Refining a nanobody against an anti-sigma factor antagonist, one step at a time

The surface covered by this binder is mostly helical. Its centre is a greasy patch with an exposed tryptophan, its rim carries acidic and basic side chains, and a second helical stretch lies beside it. The target is an anti-sigma factor antagonist from Pseudonocardia, and the sequence shown may be one domain of it. The binder is a nanobody, a single antibody domain that makes contact largely through three loops, CDR1 to CDR3. Everything said here about structure and binding was computed, and none of it was measured.

Target sequence: MHDPDTHSLRQDDPAPLRLDVDDRPDALVLVVGGEIDNTTVDSLREAMDRAVADLGDRHLVLDLAHVEFFGSAGIAVLVEALSGVWATAGAQQPFRIVVDDTRPVLRPIQVSGLESHLRLYSDLADALSGT

Starting binder sequence: QVQLVESGGSLVQPGGSLRLSCAASGRDFSVLVMGWFRQAPGKEREFVAAIVWISDRINYADSAKGRFTLSRDNTKNTVYLQMNSLKPDDTAVYYCAALALVQRGGSRRVDEYWGQGTQVTVSS

The predicted pose of the binder on its target:
């Protein structure tokens, strides 16, 4: 299932979690696709930790528009991001989050009550501009 | 509403140890993040440590690493800060803080709560 030795032989079986970094002059975009659950979430945390380490003065954008499953592990990552902003003194770089309301991410965020404390955008262009 | 009550602040000698506790109480709430900040006289409030409730991930400020340990008691909505090898620089008012999900009428929202603070003084 997540055995790396079989990746080259499975052309139509995408990885359960896909992570891409789009390294821009004014932002670092972490693009996430697939499933965020207990078995995949540690990979996302590692990618976020690396992104923060490389961030400098740029904005961090977490693009969840292509996420297909978003369980309690996903909520935990968002709470961890809030905690990081809360813990980071005057040099904070708030996370910007892209969600597609046709995907199963926005509603869990709304039901959890987190929406009022997150910077949510409907597409990447808006998240990059901050509008 | 959620109320945070700190205890354990005291006068201790350099090199000593102290344990702070903070209990969250209230109605229809869930803790999301809970932890400690401190403010020394004439300085800005600074982060010390916090725990994310759902994942048990703990973050420490650099000044706390190796000397302070944050822990919790799930059954009491309580966090503890064990402070070892205390230095005069650790003298401050220590504030408990939380992000909590609360039920307000027909809706749920996350609010930030602060305790009244407890004084820690490290002096010979």
């Amino acid at each position: 299932m997540h055995d790396p030795d079989t990746h080259s032989l499975r052309q139509d079986d995408p990885a359960p979690l896909r992570l891409d970094v789009d390294d821009r002059p004014d932002a670092l975009v972490l693009v996430v696709g697939g499933e965020i659950d207990n078995t995949t979430v540690d990979s996302l945390r590692e990618a976020m930790d690396r992104a923060v380490a490389d961030l400098g003065d740029r904005h961090l954008v977490l693009d969840l528009a292509h996420v297909e499953f978003f369980g309690s592990a996903g909520i935990a990552v968002l709470v961890e991001a809030l905690s990081g902003v809360w813990a980071t003194a005057g040099a904070q770089q708030p996370f910007r989050i892209v969600v597609d309301d046709t995907r199963p991410v926005l509603r869990p965020i709304q039901v959890s009550g987190l929406e009022s404390h997150l910077r949510l955008y409907s597409d990447l262009a808006d998240a990059l501009s901050g509008t | 509403q959620v109320q945070l009550v700190e205890s354990g602040g005291s006068l201790v000698q350099p090199g000593g140890s102290l344990r702070l506790s903070c209990a969250a109480s209230g109605r229809d709430f869930s803790v999301l993040v809970m932890g400690w900040f401190r403010q020394a006289p004439g300085k800005e409030r600074e982060f010390v440590a916090a725990i994310v409730w759902i994942s048990d991930r703990i973050n420490y400020a650099d000044s706390a690493k190796g000397r302070f340990t944050l822990s919790r008691d799930n059954t009491k909505n309580t966090v503890y800060l064990q402070m070892n090898s205390l230095k005069p620089d650790d003298t401050a008012v220590y504030y408990c803080a939380a992000l909590a999900l609360v039920q307000r009428g027909g809706s749920r929202r996350v609010d930030e709560y602060w305790g009244q603070g407890t004084q820690v003084t490290v002096s010979s």

Residues are numbered sequentially along each chain, not by an antibody scheme. In the starting model, binder V33, F37, A97, L99 and E112 gathered around target W86, and E112 also hydrogen-bonded to it. Binder V52, S55 and R57 met target E80, with R57 forming salt bridges to E80 and D49 while sitting close to the like-charged R45. Binder I54 touched target A76, L101 touched G113, and V110 lay against L114 and H117. Each step below started from the best design so far.

The first step combined L32F in CDR1 with I54T in CDR2. After these substitutions, the binder was predicted to hold on to the target far more loosely than the starting design did. L32 had only grazed target V79 and L114, while I54 rested on A76. The variant's placement was too uncertain for its new contacts to be read. Polar threonine may have suited the nonpolar spot at A76 less well than isoleucine. Both substitutions were dropped.

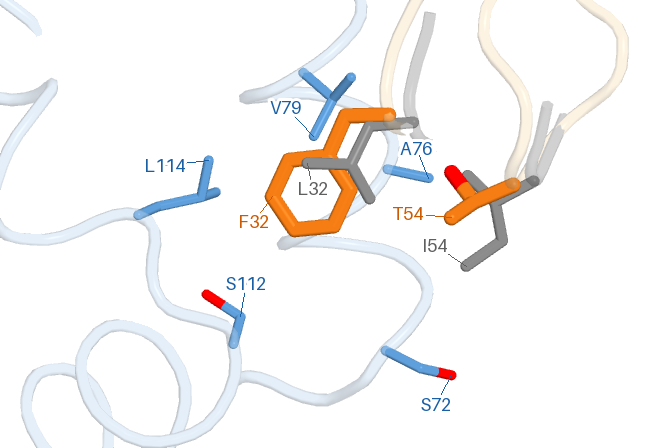
Close-up of L32F and I54T near target residues V79, L114 and A76, with the old side chains in gray, the new ones in orange and the target in blue. These views use one predicted model apiece and draw its polar contacts as dashes; a bond that most other predictions lack is treated as absent in the text.

Next, a change was made to the binder in two places: V33A in CDR1 and A98L in CDR3. The predicted outcome for binding was a steep decline, and the starting design stayed in place. V33 had packed against target S83 and W86, and A98 had sat at the edge of W86. No reliable arrangement emerged for the variant. Alanine is smaller than valine, so it probably offered W86 less surface.

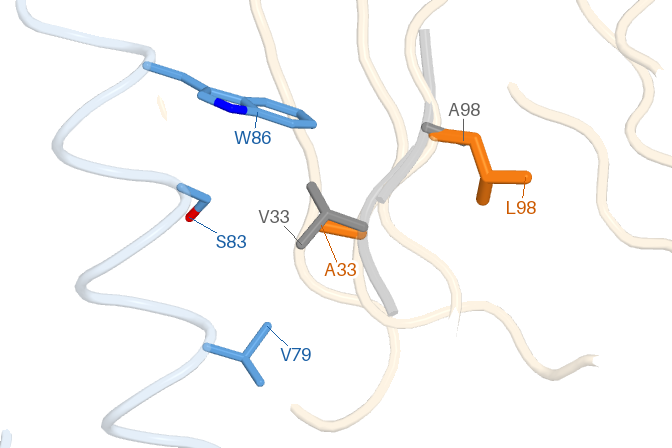
Close-up of V33A and A98L near target residues V79, S83 and W86.

The third step paired S55R in CDR2 with V110I in CDR3. Due to these substitutions, the modelled interaction was severely undermined, and neither was kept. S55 had hydrogen-bonded to target E80. V110 had lain against L114 and H117, its backbone hydrogen-bonded to H117. The variant's own contacts could not be trusted. Arginine is much larger than serine and may not have fitted the space beside E80.

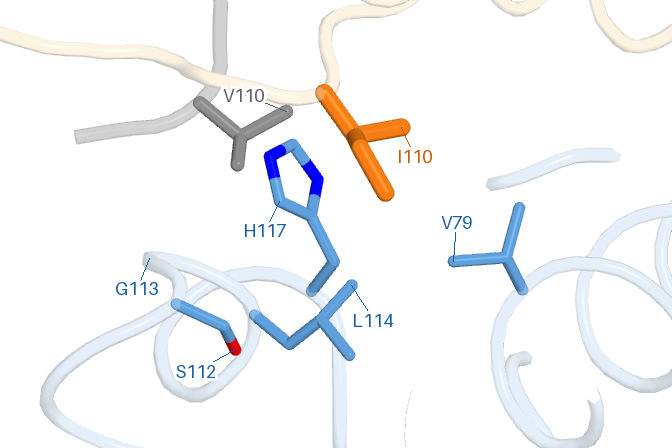
Close-up of V110I near target residues L114, H117 and G113.

The L99Q and V110T variant, with both substitutions in CDR3, was predicted to show far weaker binding than the best design so far, which was still the starting one. L99 had covered part of target W86, and V110 had filled the place by L114 and H117. With the variant's pose unclear, only the lost contacts could be discussed. Both new side chains were polar where the old ones were greasy, a likely handicap on this nonpolar surface.

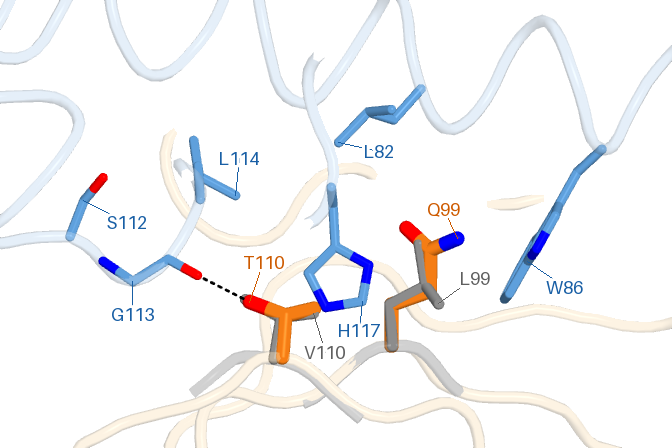
Close-up of L99Q and V110T near target residues W86, L114 and H117.

I54S and R57K in CDR2, with E112L in CDR3, appeared strongly detrimental to predicted binding, and the best design so far did not change. I54 had touched target A76, R57 had paired with D49 and E80, and E112 had both hydrogen-bonded to W86 and lain against it. The model gave no dependable view of the replacements. Leucine's side chain cannot hydrogen-bond, so that link from E112 to W86 was presumably lost.

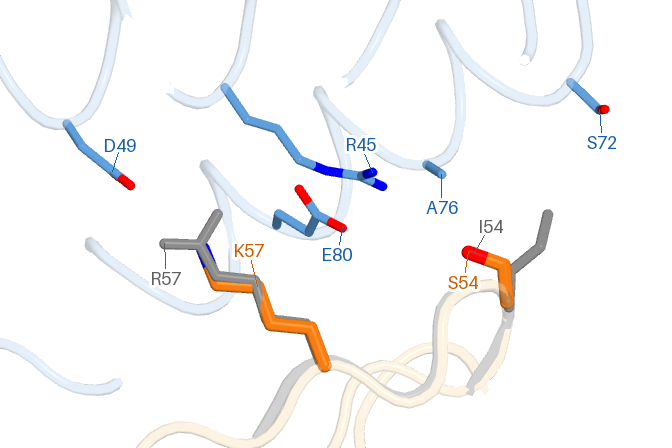
Close-up of I54S and R57K, laid onto the earlier design's pose, near target residues A76, D49 and E80.

In the R57E, L99F and L101W variant, recognition of the target was predicted to be much poorer, and all three substitutions were set aside. R57 had been the positive partner of target D49 and E80, L99 had rested on W86, and L101 on G113. The new contacts could not be assigned with confidence. Glutamate at position 57 would have put a negative charge beside two others, which likely caused repulsion.

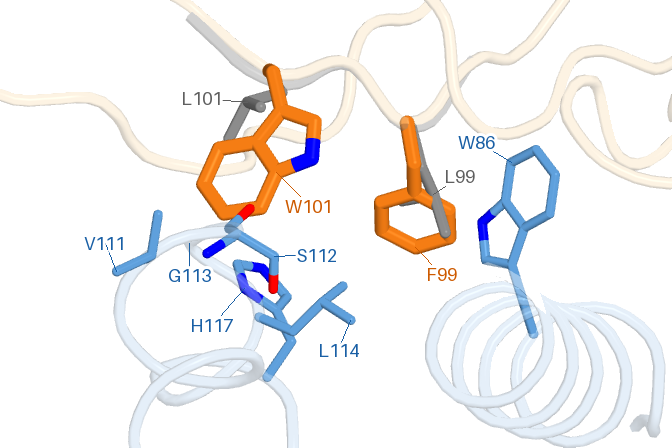
Close-up of L99F and L101W, laid onto the earlier design's pose, near target residues W86, G113 and S112.

The following step joined V52T in CDR2 to V110Q in CDR3. After these substitutions, the binder was expected to hold on to the target more loosely than the best design so far did, by a clear but less drastic margin. V52 had packed against target V79 and E80, and V110 against L114 and H117. How the variant sat was again unsettled. Threonine is more polar than valine and was probably a poorer match for V79. The starting design remained the reference.

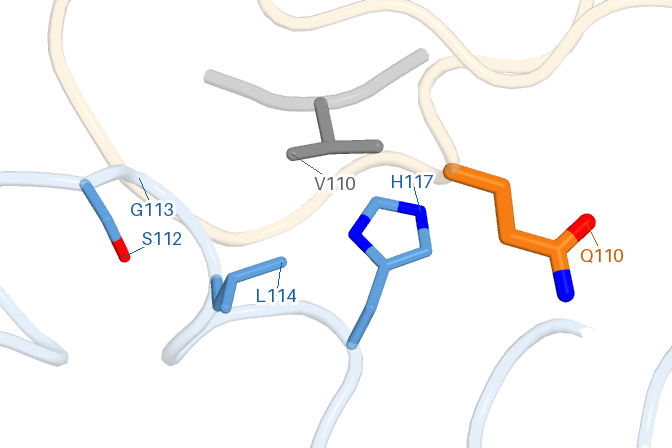
Close-up of V110Q, laid onto the earlier design's pose, near target residues L114 and H117.

A change was then made to two CDR3 residues, L99W and E112P. The predicted outcome for binding was a large decline, so neither was carried forward. Both original residues had worked on target W86, L99 by packing and E112 by packing and a hydrogen bond. The variant's geometry was not predicted clearly enough to compare. Proline has no side-chain group to replace the hydrogen bond from glutamate, which may explain part of the loss.

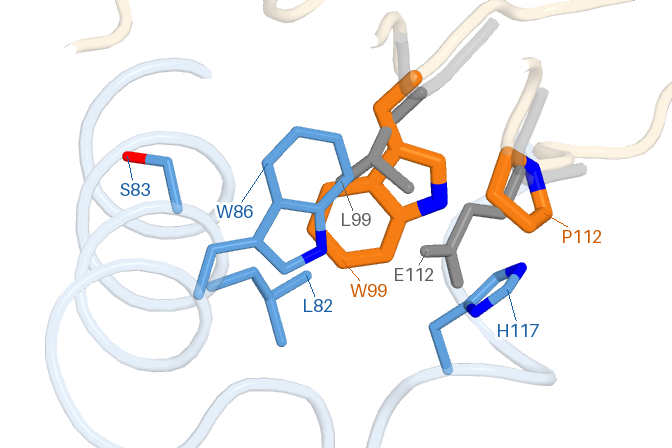
Close-up of L99W and E112P near target residues W86, S83 and H117.

I54V in CDR2 and V110L in CDR3 came next. Due to these substitutions, the interaction was left undisturbed in the prediction, with strength about level with the best design so far, which was retained. This time the contacts could be read. V54 still rested on target A76, as I54 had. L110 kept its contact with H117 but lost the one with L114 and the backbone hydrogen bond to H117, while binder L32 gained a contact with V79. Valine is nonpolar like isoleucine, which may be why position 54 tolerated it.

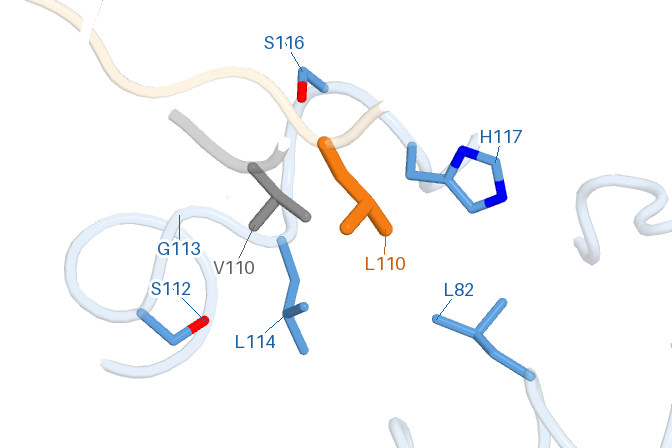
Close-up of V110L near target residues L114, H117 and G113.

The A97K and V110A variant, changed twice in CDR3, was predicted to show far stronger binding than the best design so far, and it replaced the starting design. K97 still lay against target W86, as A97 had. A110 gave up the side-chain packing on L114 and H117, kept its backbone hydrogen bond to H117 and added a backbone one with G113. Binder F47 gained contact with W86, while L99 lost its own. The smaller alanine may have let the loop's backbone come closer, but the gain cannot be divided between the two substitutions.

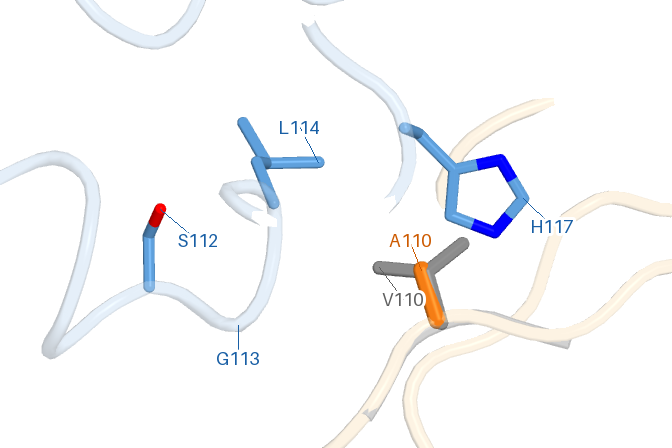
Close-up of V110A near target residues G113, L114 and H117.

With K97 and A110 now in place, the next step tried V33F in CDR1, R57Y in CDR2 and K97W in CDR3. Together they appeared highly detrimental to predicted binding and were dropped. V33 had packed against target S83 and W86, R57 had paired with D49 and E80, and K97 had lain on W86. The variant's contacts remained unresolved. Tyrosine lacks arginine's positive charge, so the attraction to those two acidic residues was probably lost.

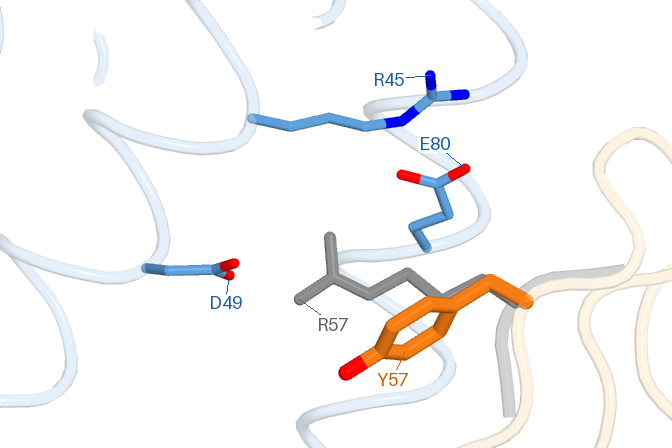
Close-up of R57Y, laid onto the earlier design's pose, near target residues R45, D49 and E80.

In the V33T, A50K and V52I variant, recognition of the target was predicted to be much poorer, and the design with K97 and A110 stayed the best so far. V33 and A50 had both touched target W86, and V52 had packed against V79 and E80. No trustworthy contacts could be listed for the new residues. Lysine is far longer than alanine, so position 50 may have had no room for it.

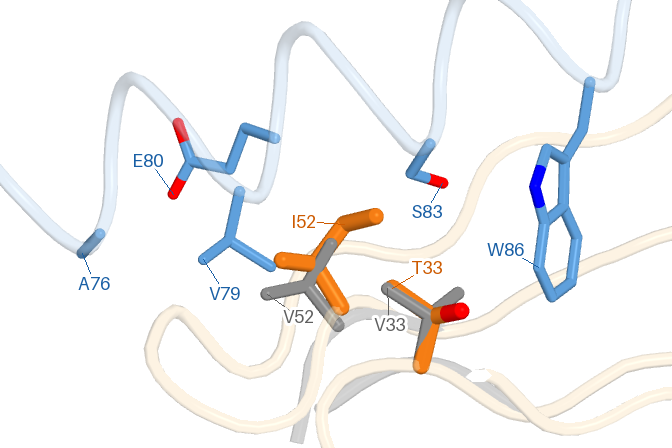
Close-up of V33T and V52I, laid onto the earlier design's pose, near target residues W86, V79 and E80.

Proline was then placed in two loops, by I54P in CDR2 and L101P in CDR3. After these substitutions, the binder was predicted to hold on to the target more loosely than the best design so far did, and they were not kept. P54 made no lasting contact where I54 had touched target A76, and P101 only brushed S112, on which L101 had rested. Binder L32 picked up V79 and L114, apparently without making up the difference. Proline's rigid ring probably could not reach out as the longer side chains had.

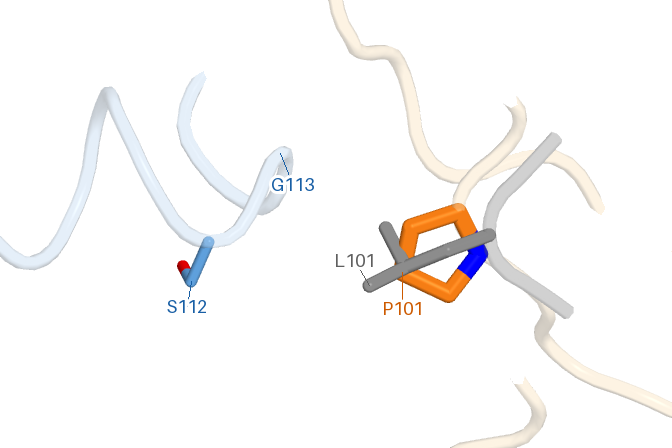
Close-up of L101P near target residues S112 and G113.

A change was made next to G35I, in CDR1, and A98V, in CDR3. The predicted outcome for binding was a large decline, and the best design so far was unaltered. I35 packed against target W86, which G35 had only skirted, and L99 and E112 also gained packing there. In exchange, V33 lost S83 and W86, F47 lost W86, and V98 had no stable contact. The bulk of isoleucine may have pushed neighbouring residues aside.

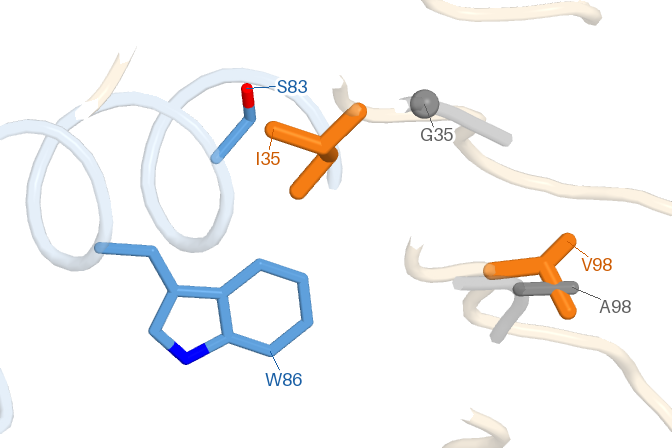
Close-up of G35I and A98V near target residues S83 and W86.

The next step joined L32H in CDR1, S55N in CDR2 and another try of A98V in CDR3. Due to these substitutions, the interaction was predicted to be clearly reinforced, and all three were carried forward. H32 packed against target V79, and its side chain hydrogen-bonded to the backbone of S112. N55 kept the hydrogen bond to E80, and V98 stayed at the margin of W86. R57 packed on R45 and lost its salt bridge with D49, though not the one with E80. Histidine, unlike leucine, can hydrogen-bond, which may have helped, but no substitution was tested alone.

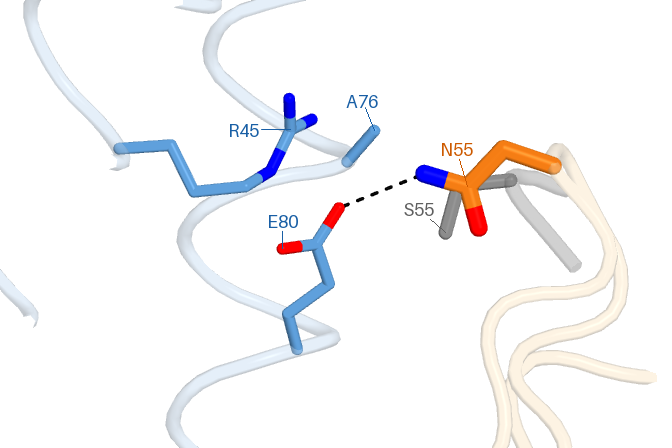
Close-up of S55N near target residues E80, R45 and A76.

The R108G and D111T variant, both in CDR3, was predicted to show stronger binding than the best design so far, and it took over that role. The direct contacts hardly explained why. G108 stayed loosely near target Q110 and G113 but no longer near V111, and T111 remained on the fringe of H117, as D111 had been. Elsewhere, H32 gained packing on L114. The cause may lie outside the listed contacts.

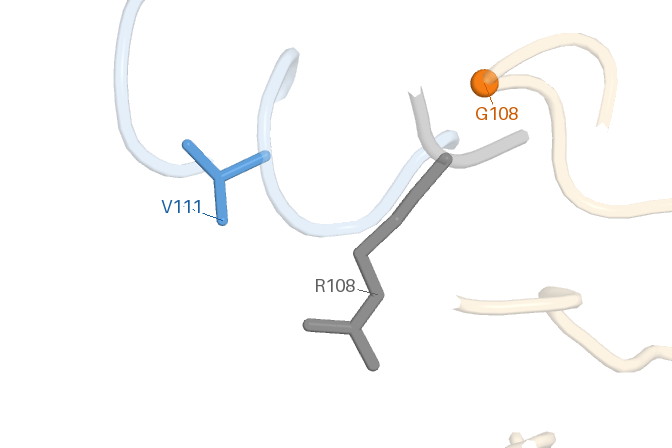
Close-up of R108G near target residue V111.

G35R in CDR1, R57W in CDR2 and G108N in CDR3 formed the next step. They appeared severely detrimental to predicted binding, so G35, R57 and G108 were restored. G35 had sat at the edge of target W86, R57 had packed on R45 and E80 with a salt bridge to E80, and G108 had lain near Q110 and G113. The variant's interface was not defined well enough to describe. Tryptophan carries no charge, so the salt bridge to E80 was presumably lost.

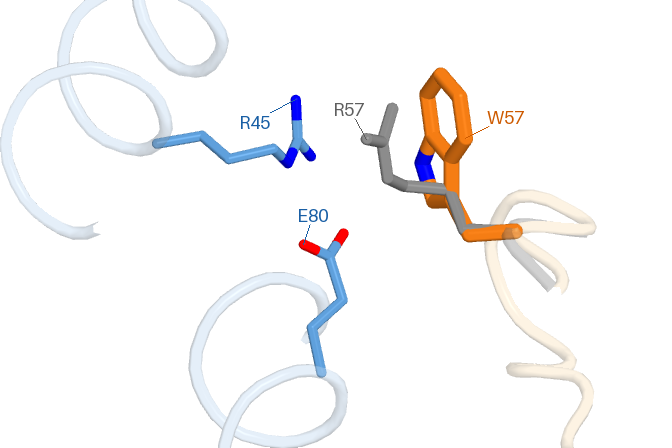
Close-up of R57W, laid onto the earlier design's pose, near target residues R45 and E80.

The step after that, H32L with K97A, returned two positions to their starting residues. In this variant, recognition of the target was predicted to be much poorer, and both were rejected. H32 had packed against target V79 and L114 and hydrogen-bonded through its side chain to the backbone of S112, while K97 had lain on W86. The new pose was too doubtful to interpret. Leucine cannot make that side-chain hydrogen bond, a plausible part of the loss.

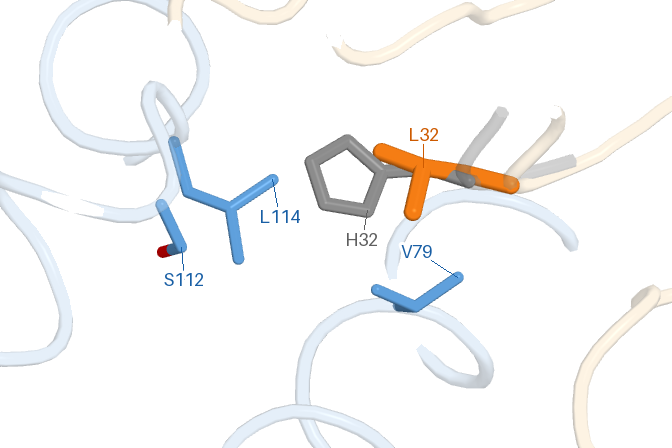
Close-up of H32L near target residues V79, S112 and L114.

That was the last step, so the overall best was the design that R108G and D111T had completed. It carried L32H, S55N, A97K, A98V, R108G, V110A and D111T, and was predicted to bind far more strongly than the starting design.

Final binder sequence: QVQLVESGGSLVQPGGSLRLSCAASGRDFSVHVMGWFRQAPGKEREFVAAIVWINDRINYADSAKGRFTLSRDNTKNTVYLQMNSLKPDDTAVYYCKVLALVQRGGSGRATEYWGQGTQVTVSS

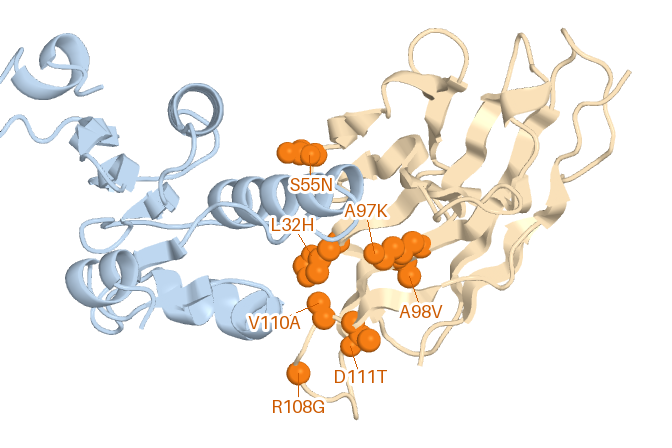
The whole final complex, with the target in pale blue, the binder in pale orange and the side chains that differ from the start as orange spheres.

Taken together, the predictions favor a binder that surrounds target W86 with a close mix of side chains: valine at 33, phenylalanine at 37 and 47, alanine at 50, lysine at 97 and glutamate at 112. Alanine, phenylalanine and threonine at 33 all came with large predicted losses, as did leucine and proline at 112. Glycine is favored at 35, where isoleucine and arginine both accompanied steep declines.

Near target E80, the predictions favor arginine at 57 and a small polar residue, serine or asparagine, at 55. Every replacement of R57 fared far worse, even lysine, though always alongside other substitutions. Target A76 seems to want a nonpolar side chain at 54: valine was tolerated, while threonine, serine and proline appeared in weaker variants. Valine is favored at 52, beside V79 and E80.

Along the second helical stretch, the predictions favor histidine at 32, to reach V79, L114 and the backbone of S112, and alanine at 110, where backbone hydrogen bonds to G113 and H117 mattered more than side-chain bulk. Leucine at 110 merely held level, while isoleucine, threonine and glutamine came with losses. Leucine is favored at 99 and 101, and glycine at 108. What to avoid, on this evidence, is polar side chains at the greasy contacts, negative charge at 57 and extra bulk at 35 or 50. Since the substitutions were always tested in groups, each preference is a lead to test singly, not a settled rule.